The target is the DNA polymerase, beta domain protein region, from the Terrabacteria group.

Target sequence: MIEELLVEARQQLLDSELERILPLLEEEYAADAVYLFGSAATGDVHQWSDLDLVIIKETDQRFLDRIKDVIELVQPQVGMDIIVYTPQEFGRLSEERPFVREEILAKSKVLCAK

Starting nanobody (VHH) sequence, numbered sequentially: EVQLVESGGGLVQPGGSLRLSCTASGMSSHFKSMGWYRQAPGNQRELAATIYVLGATTYADSVKGRFTISRDKNTVYLQMNSLKPEDTAVYYCHLIESRYPRPDEHYWGQGTQVTVSS

Predicted structure:
């Protein structure tokens, strides 16, 4: 089917982008962990699917400055939604919405963790 | 290959405490979570507690406030306080590795018996 070929091509593009950026996030940004969420993580990839990333990093930077630094470093070549939480911030979110966060955590992929 | 070695089960009186431990060997950088499931005779295996790689935890409602899960590197602990007869079960260590885009890989220990009886 044509749609199946487009999805396979998108999957390959997303895989290639992850392969390219993970060393940058792990080694240069020194992330504590990188999670993939969303349709790419659940395997429900469509021809327009993006990468939804949550990065855990100990930092004193302001929320938006973290995101800008990651974007500048990785130079996204696909649609990419990036959020950077400290471990404490992520822990608090899990506590505030335990049912939803437990399901979100269960469906994520761990791209790297130290 | 991931292997899980459990210890700490036993017989205890109601109101007592036990500490389970489980050490994993062969874990990869794709480690997602470790935890404990339990199975009483005649029941399905059910989640008791999970801890994720960065420390987020989940608990079954039946054990909240009494059980505490923690992790030190490749070893997970379950501190079980205020034990009740209904906590009697075989407790299984569980580990998930999650590697994009493959399905999650699940690993199980052989189980350790916890018996709460007067």
């Amino acid at each position: 089917m044509i749609e199946e070929l487009l999805v396979e091509a998108r999957q390959q593009l997303l895989d290639s982008e992850l392969e390219r950026i993970l060393p940058l996030l792990e080694e240069e940004y020194a992330a504590d962990a990188v999670y993939l969420f969303g349709s790419a993580a659940t395997g429900d990839v469509h021809q327009w699917s993006d990468l939804d990333l949550v990065i855990i990093k100990e930092t004193d930077q302001r929320f938006l400055d973290r995101i800008k630094d990651v974007i500048e470093l990785v130079q996204p070549q696909v649609g990419m939604d990036i959020i950077v939480y400290t471990p404490q911030e992520f822990g608090r979110l899990s506590e505030e919405r335990p049912f939803v966060r437990e399901e979100i955590l269960a469906k994520s992929k761990v791209l790297c963790a130290k | 290959e991931v292997q899980l070695v459990e210890s700490g089960g036993g017989l205890v009186q109601p109101g007592g405490s036990l500490r389970l431990s489980c050490t994993a060997s062969g874990m990869s950088s794709h480690f997602k979570s470790m935890g404990w499931y339990r199975q009483a005779p005649g029941n399905q295996r059910e989640l008791a507690a999970t801890i994720y790689v960065l420390g987020a935890t989940t608990y079954a409602d039946s054990v909240k406030g009494r059980f505490t899960i923690s992790r030190d590197k490749n070893t997970v602990y379950l501190q079980m306080n205020s034990l009740k007869p209904e906590d009697t079960a075989v407790y299984y260590c569980h580990l998930i590795e999650s590697r994009y885009p493959r399905p999650d890989e699940h690993y199980w220990g052989q189980g350790t018996q916890v018996t709460v009886s007067s």

All structures and binding outcomes here come from modelled target–binder complexes and are predictions, not measurements.

## Mutant 1: H30->N

The model estimates that H30->N, in CDR1, improves binding. The starting design cannot be placed reliably on the target, whereas in the mutant N30 hydrogen-bonds to the backbone of target V110. A compact amide plausibly suits this exposed strand backbone. This mutant becomes the running best.

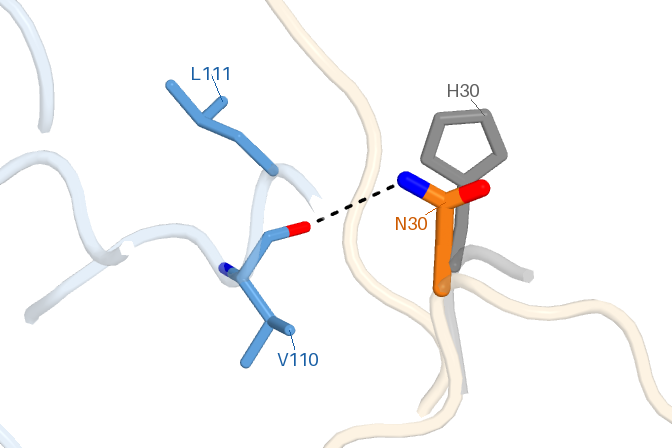
H30->N near target V110 and L111, with the old side chain in gray, the new one in orange and target residues in blue. Only one of the repeated predictions is pictured each time, with dashes for its possible hydrogen bonds; some don't hold up in repeat predictions, and the text doesn't count them.

## Mutant 2: D104->P

Consider D104->P, in CDR3: predicted affinity falls far below that of the running best. Binder D104 forms a salt bridge with target K109, and the mutant has no dependable binding mode. Proline removes the charge and constrains the backbone, either of which could be responsible.

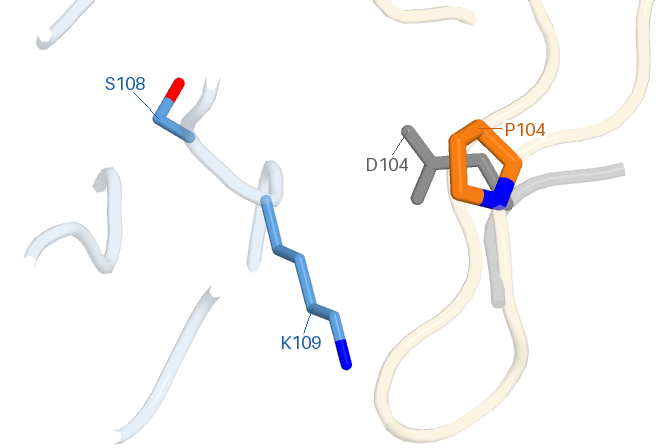
D104->P near target S108 and K109.

## Mutant 3: Y52->R/D104->I

The computed binding call for Y52->R/D104->I is a large loss. Beforehand, Y52 in CDR2 rests against target L105 and binder D104 pairs with target K109; afterwards, the binder's placement is uncertain. Losing the salt bridge and bringing a charge next to leucine may both contribute.

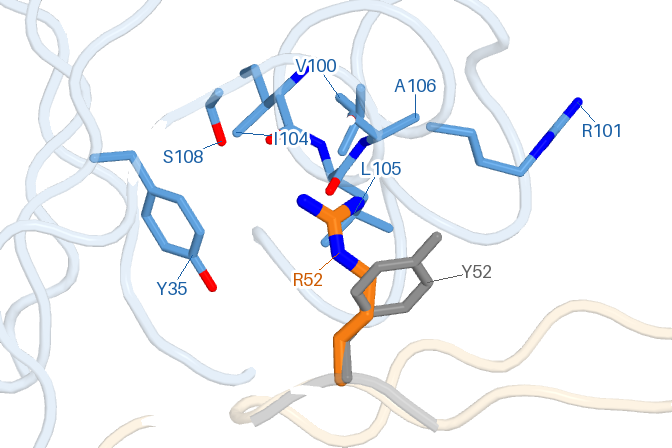
Y52->R laid onto the earlier design's pose, near target Y35, R101, I104 and L105.

## Mutant 4: A56->L

What A56->L does is strengthen predicted binding. In CDR2, A56 only grazes target S94 and L105, while leucine packs against target F90, G91 and L105. The longer side chain appears to fill a largely hydrophobic patch that alanine hardly reaches. L56 joins N30 in the running best.

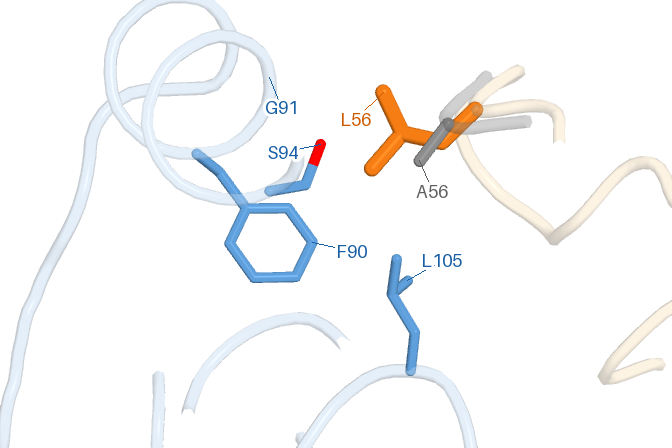
A56->L near target F90, G91, S94 and L105.

## Mutant 5: Y52->N

Y52->N pushes predicted binding downward. Tyrosine's packing against target L105 gives way to a marginal contact with target Y35. Binder V53, L54 and L56 also lose their respective contacts with target V110, A33 and F90, suggesting that a small polar residue here unsettles CDR2. Y52 is retained.

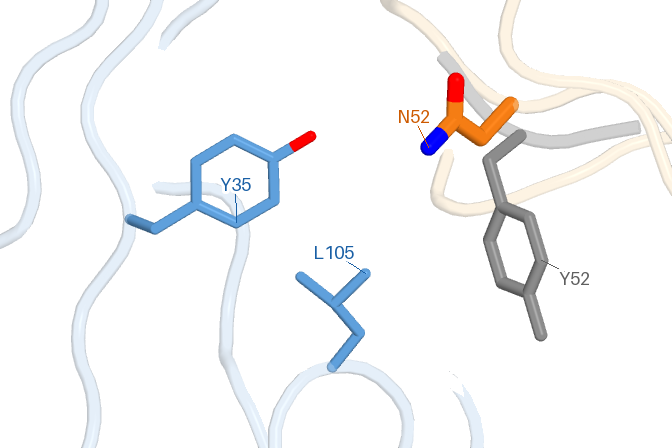
Y52->N near target Y35 and L105.

## Mutant 6: L54->A/L56->V

The model estimates that L54->A/L56->V leaves binding about the same. In CDR2, L54 lies against target A33, Y35, I56 and F90, of which alanine keeps only F90. Binder V56 still meets target F90 and L105, and exchanges G91 for S94.

Elsewhere, binder N30 gains packing with target V110 and hydrogen bonds to the V110 and L111 backbone, while binder S98 loses contact with target K109. These changes may cancel out, and mutant 4 remains the running best.

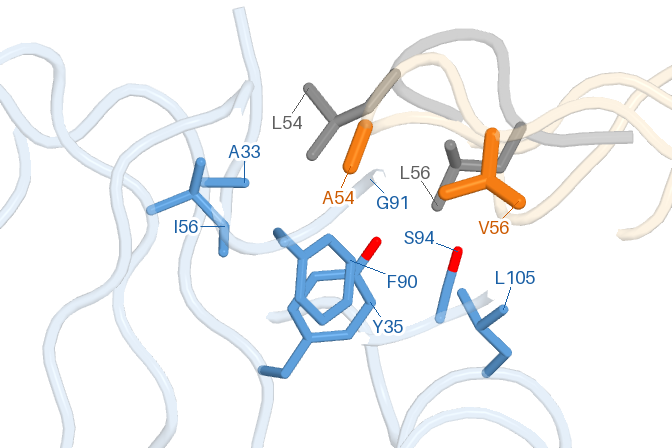
L54->A/L56->V near target A33, Y35, I56, F90 and L105.

## Mutant 7: L54->F

Consider L54->F: relative to the running best, modelled affinity is lowered. Phenylalanine keeps the contacts with target A33 and I56 but loses Y35 and F90, and binder V53 parts from target V110. The rigid ring probably fits this surface less well than leucine does.

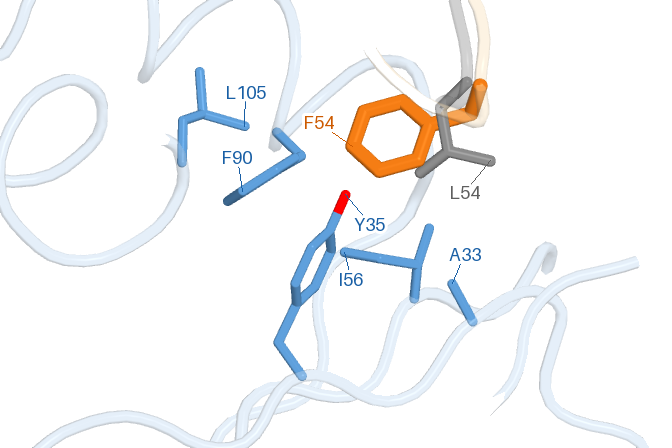
L54->F near target A33, Y35, I56 and F90.

## Mutant 8: K32->Y/S98->F

The binding prediction for K32->Y/S98->F is a large loss. In CDR1, K32 hydrogen-bonds to the backbone of target A106 and S108 and lies against A106 and V110. In CDR3, S98 bonds to the target V110 backbone and packs against K109 and V110. The mutant yields no reliable complex, perhaps because aromatic rings cannot reproduce these close polar contacts.

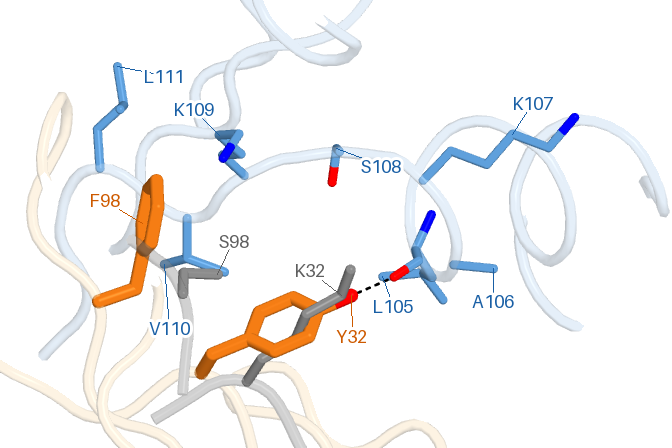
K32->Y/S98->F near target residues L105 to L111.

## Mutant 9: S29->N/P103->W

The effect of S29->N/P103->W is to reduce predicted binding sharply. S29 in CDR1 only brushes target A113, as P103 in CDR3 does target K109, yet the mutant cannot be positioned with confidence. These faint contacts do not explain the loss, though proline may help to shape CDR3.

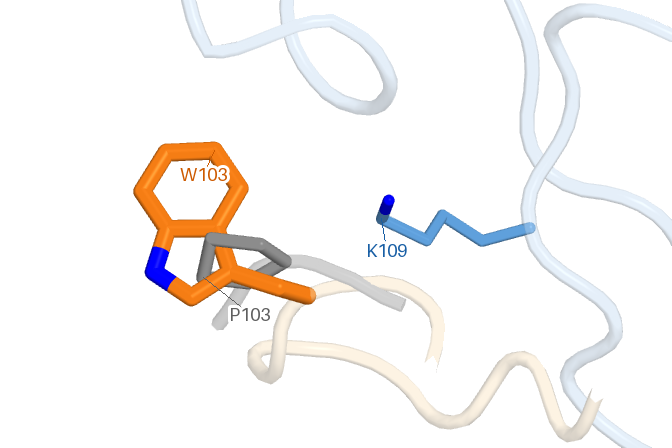
P103->W near target K109.

## Mutant 10: R102->Y

R102->Y, in CDR3, moves predicted binding downward. Both residues hydrogen-bond to target K109 through their own backbone. Nearby, binder R99 loses its backbone hydrogen bond to K109, while binder Y100 gains packing there. The cost may therefore be indirect, arising from a shift in the loop.

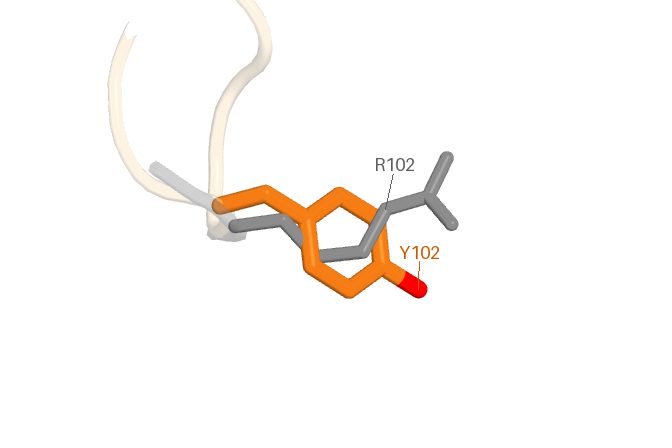
R102->Y, with no target residue close enough to be drawn.

## Mutant 11: S98->K/P101->E

The model estimates that S98->K/P101->E, both in CDR3, greatly diminishes binding. Binder S98 bonds to the target V110 backbone, whereas P101 only skims target Q11 and D15. The mutant has no well-defined placement. Lysine may be too long for the serine site, and glutamate may be repelled by D15, but their effects cannot be separated.

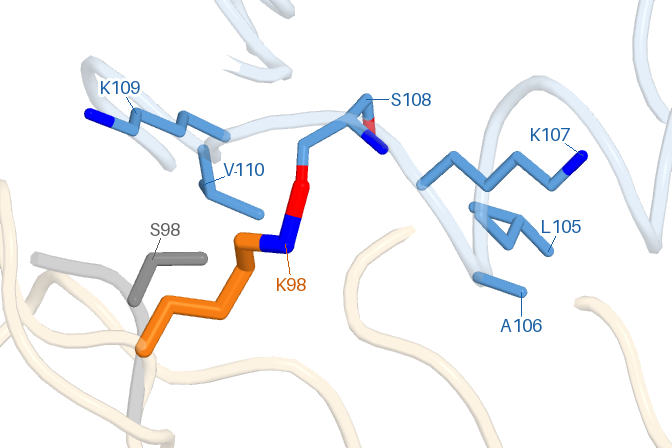
S98->K near target residues L105 to V110.

## Mutant 12: K32->Q

Consider K32->Q: expected affinity is far lower than in the running best. Lysine donates hydrogen bonds to the backbone of target A106 and S108, and this substitution alone leaves no trustworthy complex. Glutamine is polar but shorter and neutral, so the site seems to need lysine's reach, its charge or both.

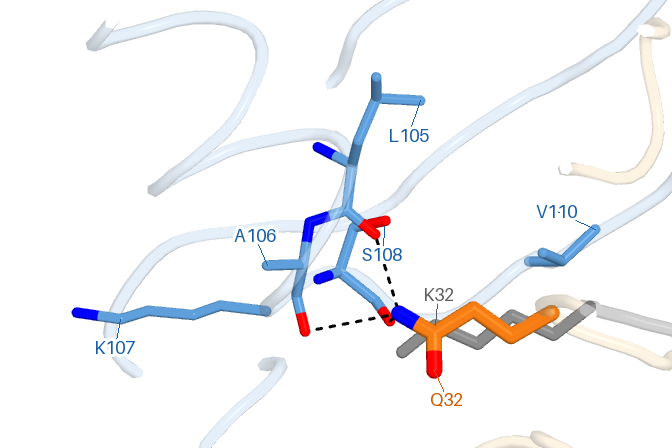
K32->Q near target L105, A106, S108 and V110.

## Mutant 13: S98->I/Y100->R

The computed call for S98->I/Y100->R is a large loss of binding. In CDR3, Y100 hydrogen-bonds to target Q11 and D15 and nestles against D15, L18, L36 and L111. The mutant's binding mode is unresolved. Arginine probably suits these leucines poorly, and isoleucine lacks the hydroxyl that binder S98 offers the target V110 backbone. Mutant 4 is still the running best.

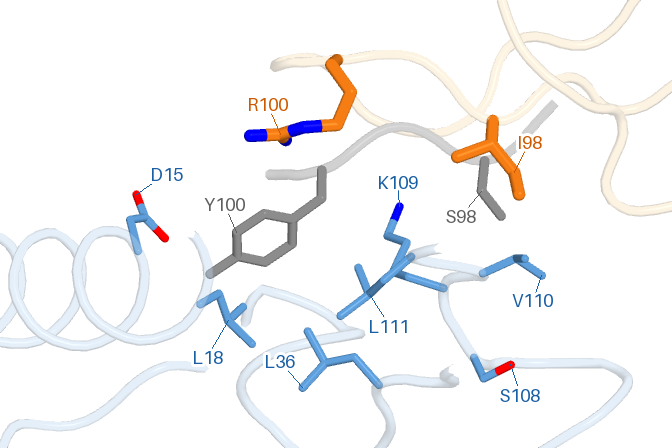
S98->I/Y100->R laid onto the earlier design's pose, near target D15, L18, L36, V110 and L111.

## Mutant 14: V53->P/L54->A

What V53->P/L54->A does is boost predicted binding greatly. In CDR2, proline keeps valine's contacts with target V110 and A113, while alanine retains target I56 but gives up A33, Y35 and F90. Binder N30 gains packing with target V110 and hydrogen bonds to the V110 and L111 backbone. Binder K32 loses its bond to target A106, and binder L56 and S98 lose packing with target G91 and K109, respectively.

N30 makes the same gains in mutant 6, which shares A54 but shows no overall improvement. Alanine may allow CDR1 to sit closer while proline stiffens CDR2, although neither is tested alone. Both enter the running best.

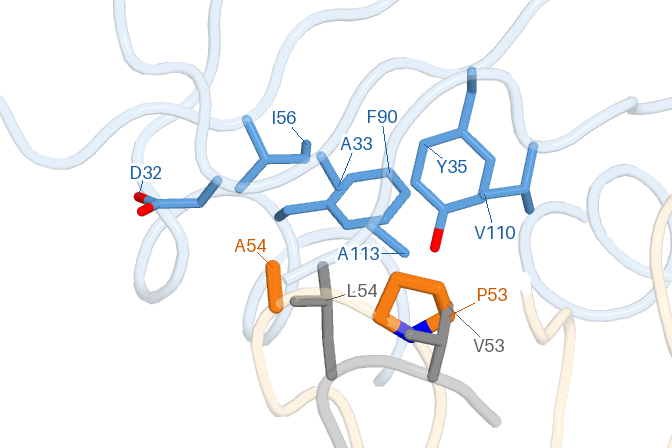
V53->P/L54->A near target A33, Y35, I56, F90, V110 and A113.

## Mutant 15: Y52->V/R102->Y

Y52->V/R102->Y pushes predicted binding upward. Binder Y52 lies against target I104 and L105, whereas V52 meets target F90. Binder residue 102 loses its backbone hydrogen bond to target K109 and now scarcely reaches it. Framework Y37 and CDR2 T50 replace binder T58 as hydrogen-bond partners of target R101, and the binder P53 backbone bonds to target Y35.

Because R102->Y alone is unfavorable in mutant 10, the smaller valine is the likelier source of the gain, though the backgrounds differ. Both substitutions are carried forward.

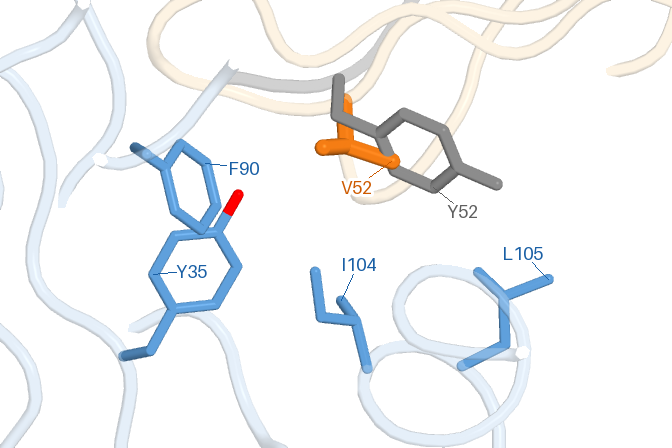
Y52->V near target Y35, F90, I104 and L105.

## Mutant 16: N30->M/S33->W

The model estimates that N30->M/S33->W, both in CDR1, weakens binding severely. Methionine preserves packing with target V110, C112 and A113 but loses asparagine's hydrogen bonds to the V110, L111 and A113 backbone. Tryptophan presses against target R101 and L105, which serine hardly contacts, and binder L56 gains target G91.

However, binder Y37 and T50 no longer bond to target R101, and binder F31 leaves target A113. The added packing apparently cannot replace the lost hydrogen bonds, and neither substitution is kept.

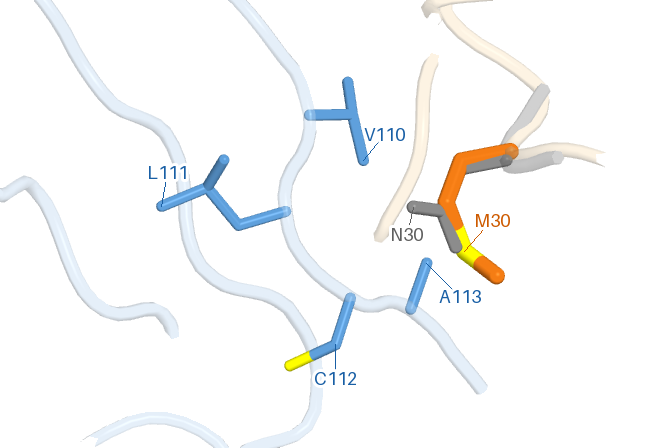
N30->M near target V110, L111, C112 and A113.

## Mutant 17: S33->A/S98->R

Consider S33->A/S98->R: predicted affinity drops steeply from the running best. Binder S33 makes only glancing contact with target R101 and L105, while S98 packs against target V110 and bonds to its backbone. No reliable complex emerges. Crowding by arginine would fit the other mutants with larger residues at position 98, but each of those also carries a second substitution.

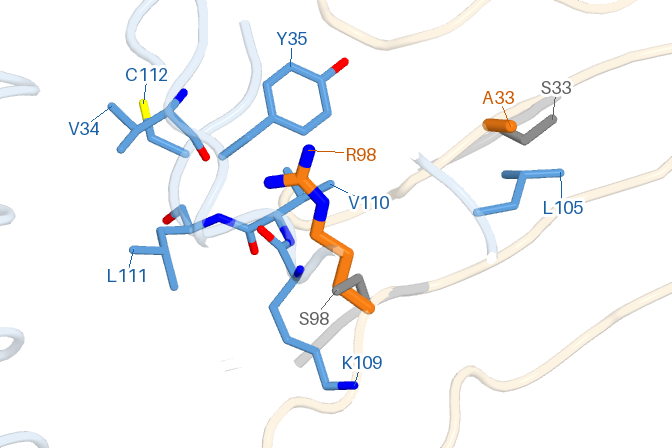
S33->A/S98->R laid onto the earlier design's pose, near target Y35, L105, K109 and V110.

## Mutant 18: L56->F/Y100->R

The predicted binding call for L56->F/Y100->R is a loss. Binder F56 keeps target S94 but trades F90 for R101 and I104. Binder R100 keeps target K109 and L111, but loses the hydrogen bonds to Q11 and D15 and the packing with D15, L18 and L36. Binder N30 also loses its hold on target V110 and L111.

New hydrogen bonds, from binder S29 to target A113 and from binder T57 and T58 to target R101, seem insufficient to compensate. The running best is unchanged.

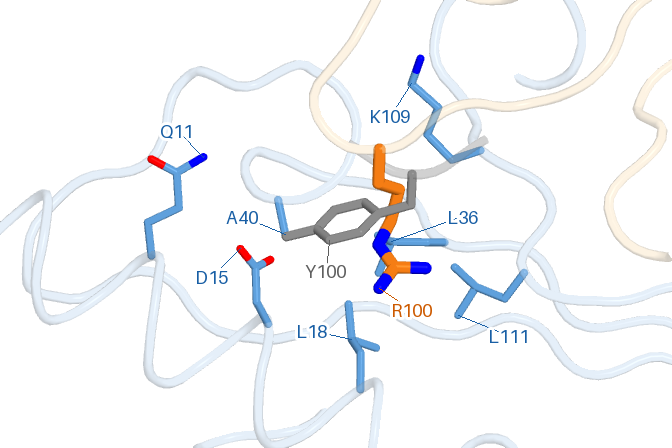
Y100->R near target Q11, D15, L18, L36, K109 and L111.

## Final design and target preferences

The overall best is mutant 15, which carries H30->N/Y52->V/V53->P/L54->A/A56->L/R102->Y. Its interface is modelled with confidence, and it is predicted to bind far better than the starting design.

Final sequence: EVQLVESGGGLVQPGGSLRLSCTASGMSSNFKSMGWYRQAPGNQRELAATIVPAGLTTYADSVKGRFTISRDKNTVYLQMNSLKPEDTAVYYCHLIESRYPYPDEHYWGQGTQVTVSS

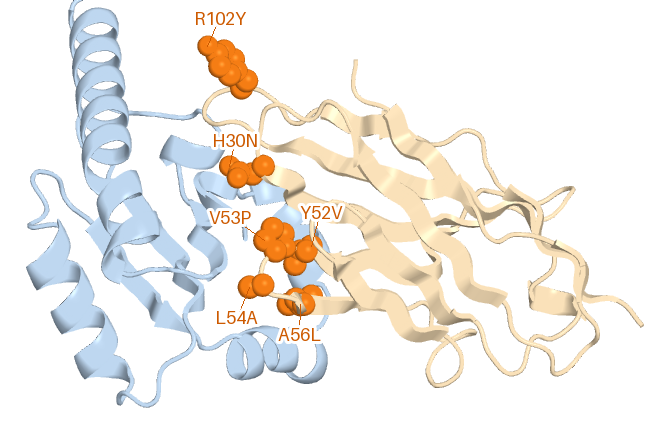
The final complex, with the target in pale blue, the binder in pale orange and side chains that differ from the start as orange spheres.

The predictions favor a binder that hydrogen-bonds to the target's exposed backbone from I104 to A113. Asparagine at binder position 30 engages target V110, L111 and A113, lysine at 32 reaches target I104, L105 and S108, and serine at 98 fits against target V110. In CDR3, they also favor tyrosine at 100, which combines packing among target leucines with bonds to target Q11 and D15, and aspartate at 104, opposite target K109.

In CDR2, the favored combination is nonpolar and aliphatic: V52, P53, A54 and L56 cover the target surface around Y35, I56 and F90. Beside them, the hydroxyl-bearing binder residues Y37 and T50 hold target R101. Binder Y102 is retained without evidence of a benefit of its own.

The predictions argue against glutamine at binder position 32, asparagine at 52, phenylalanine at 54 and proline at 104. With less certainty, because the substitutions come in pairs, they also disfavor large residues at 98, arginine at 100, and trading the hydrogen bonds of N30 for hydrophobic bulk.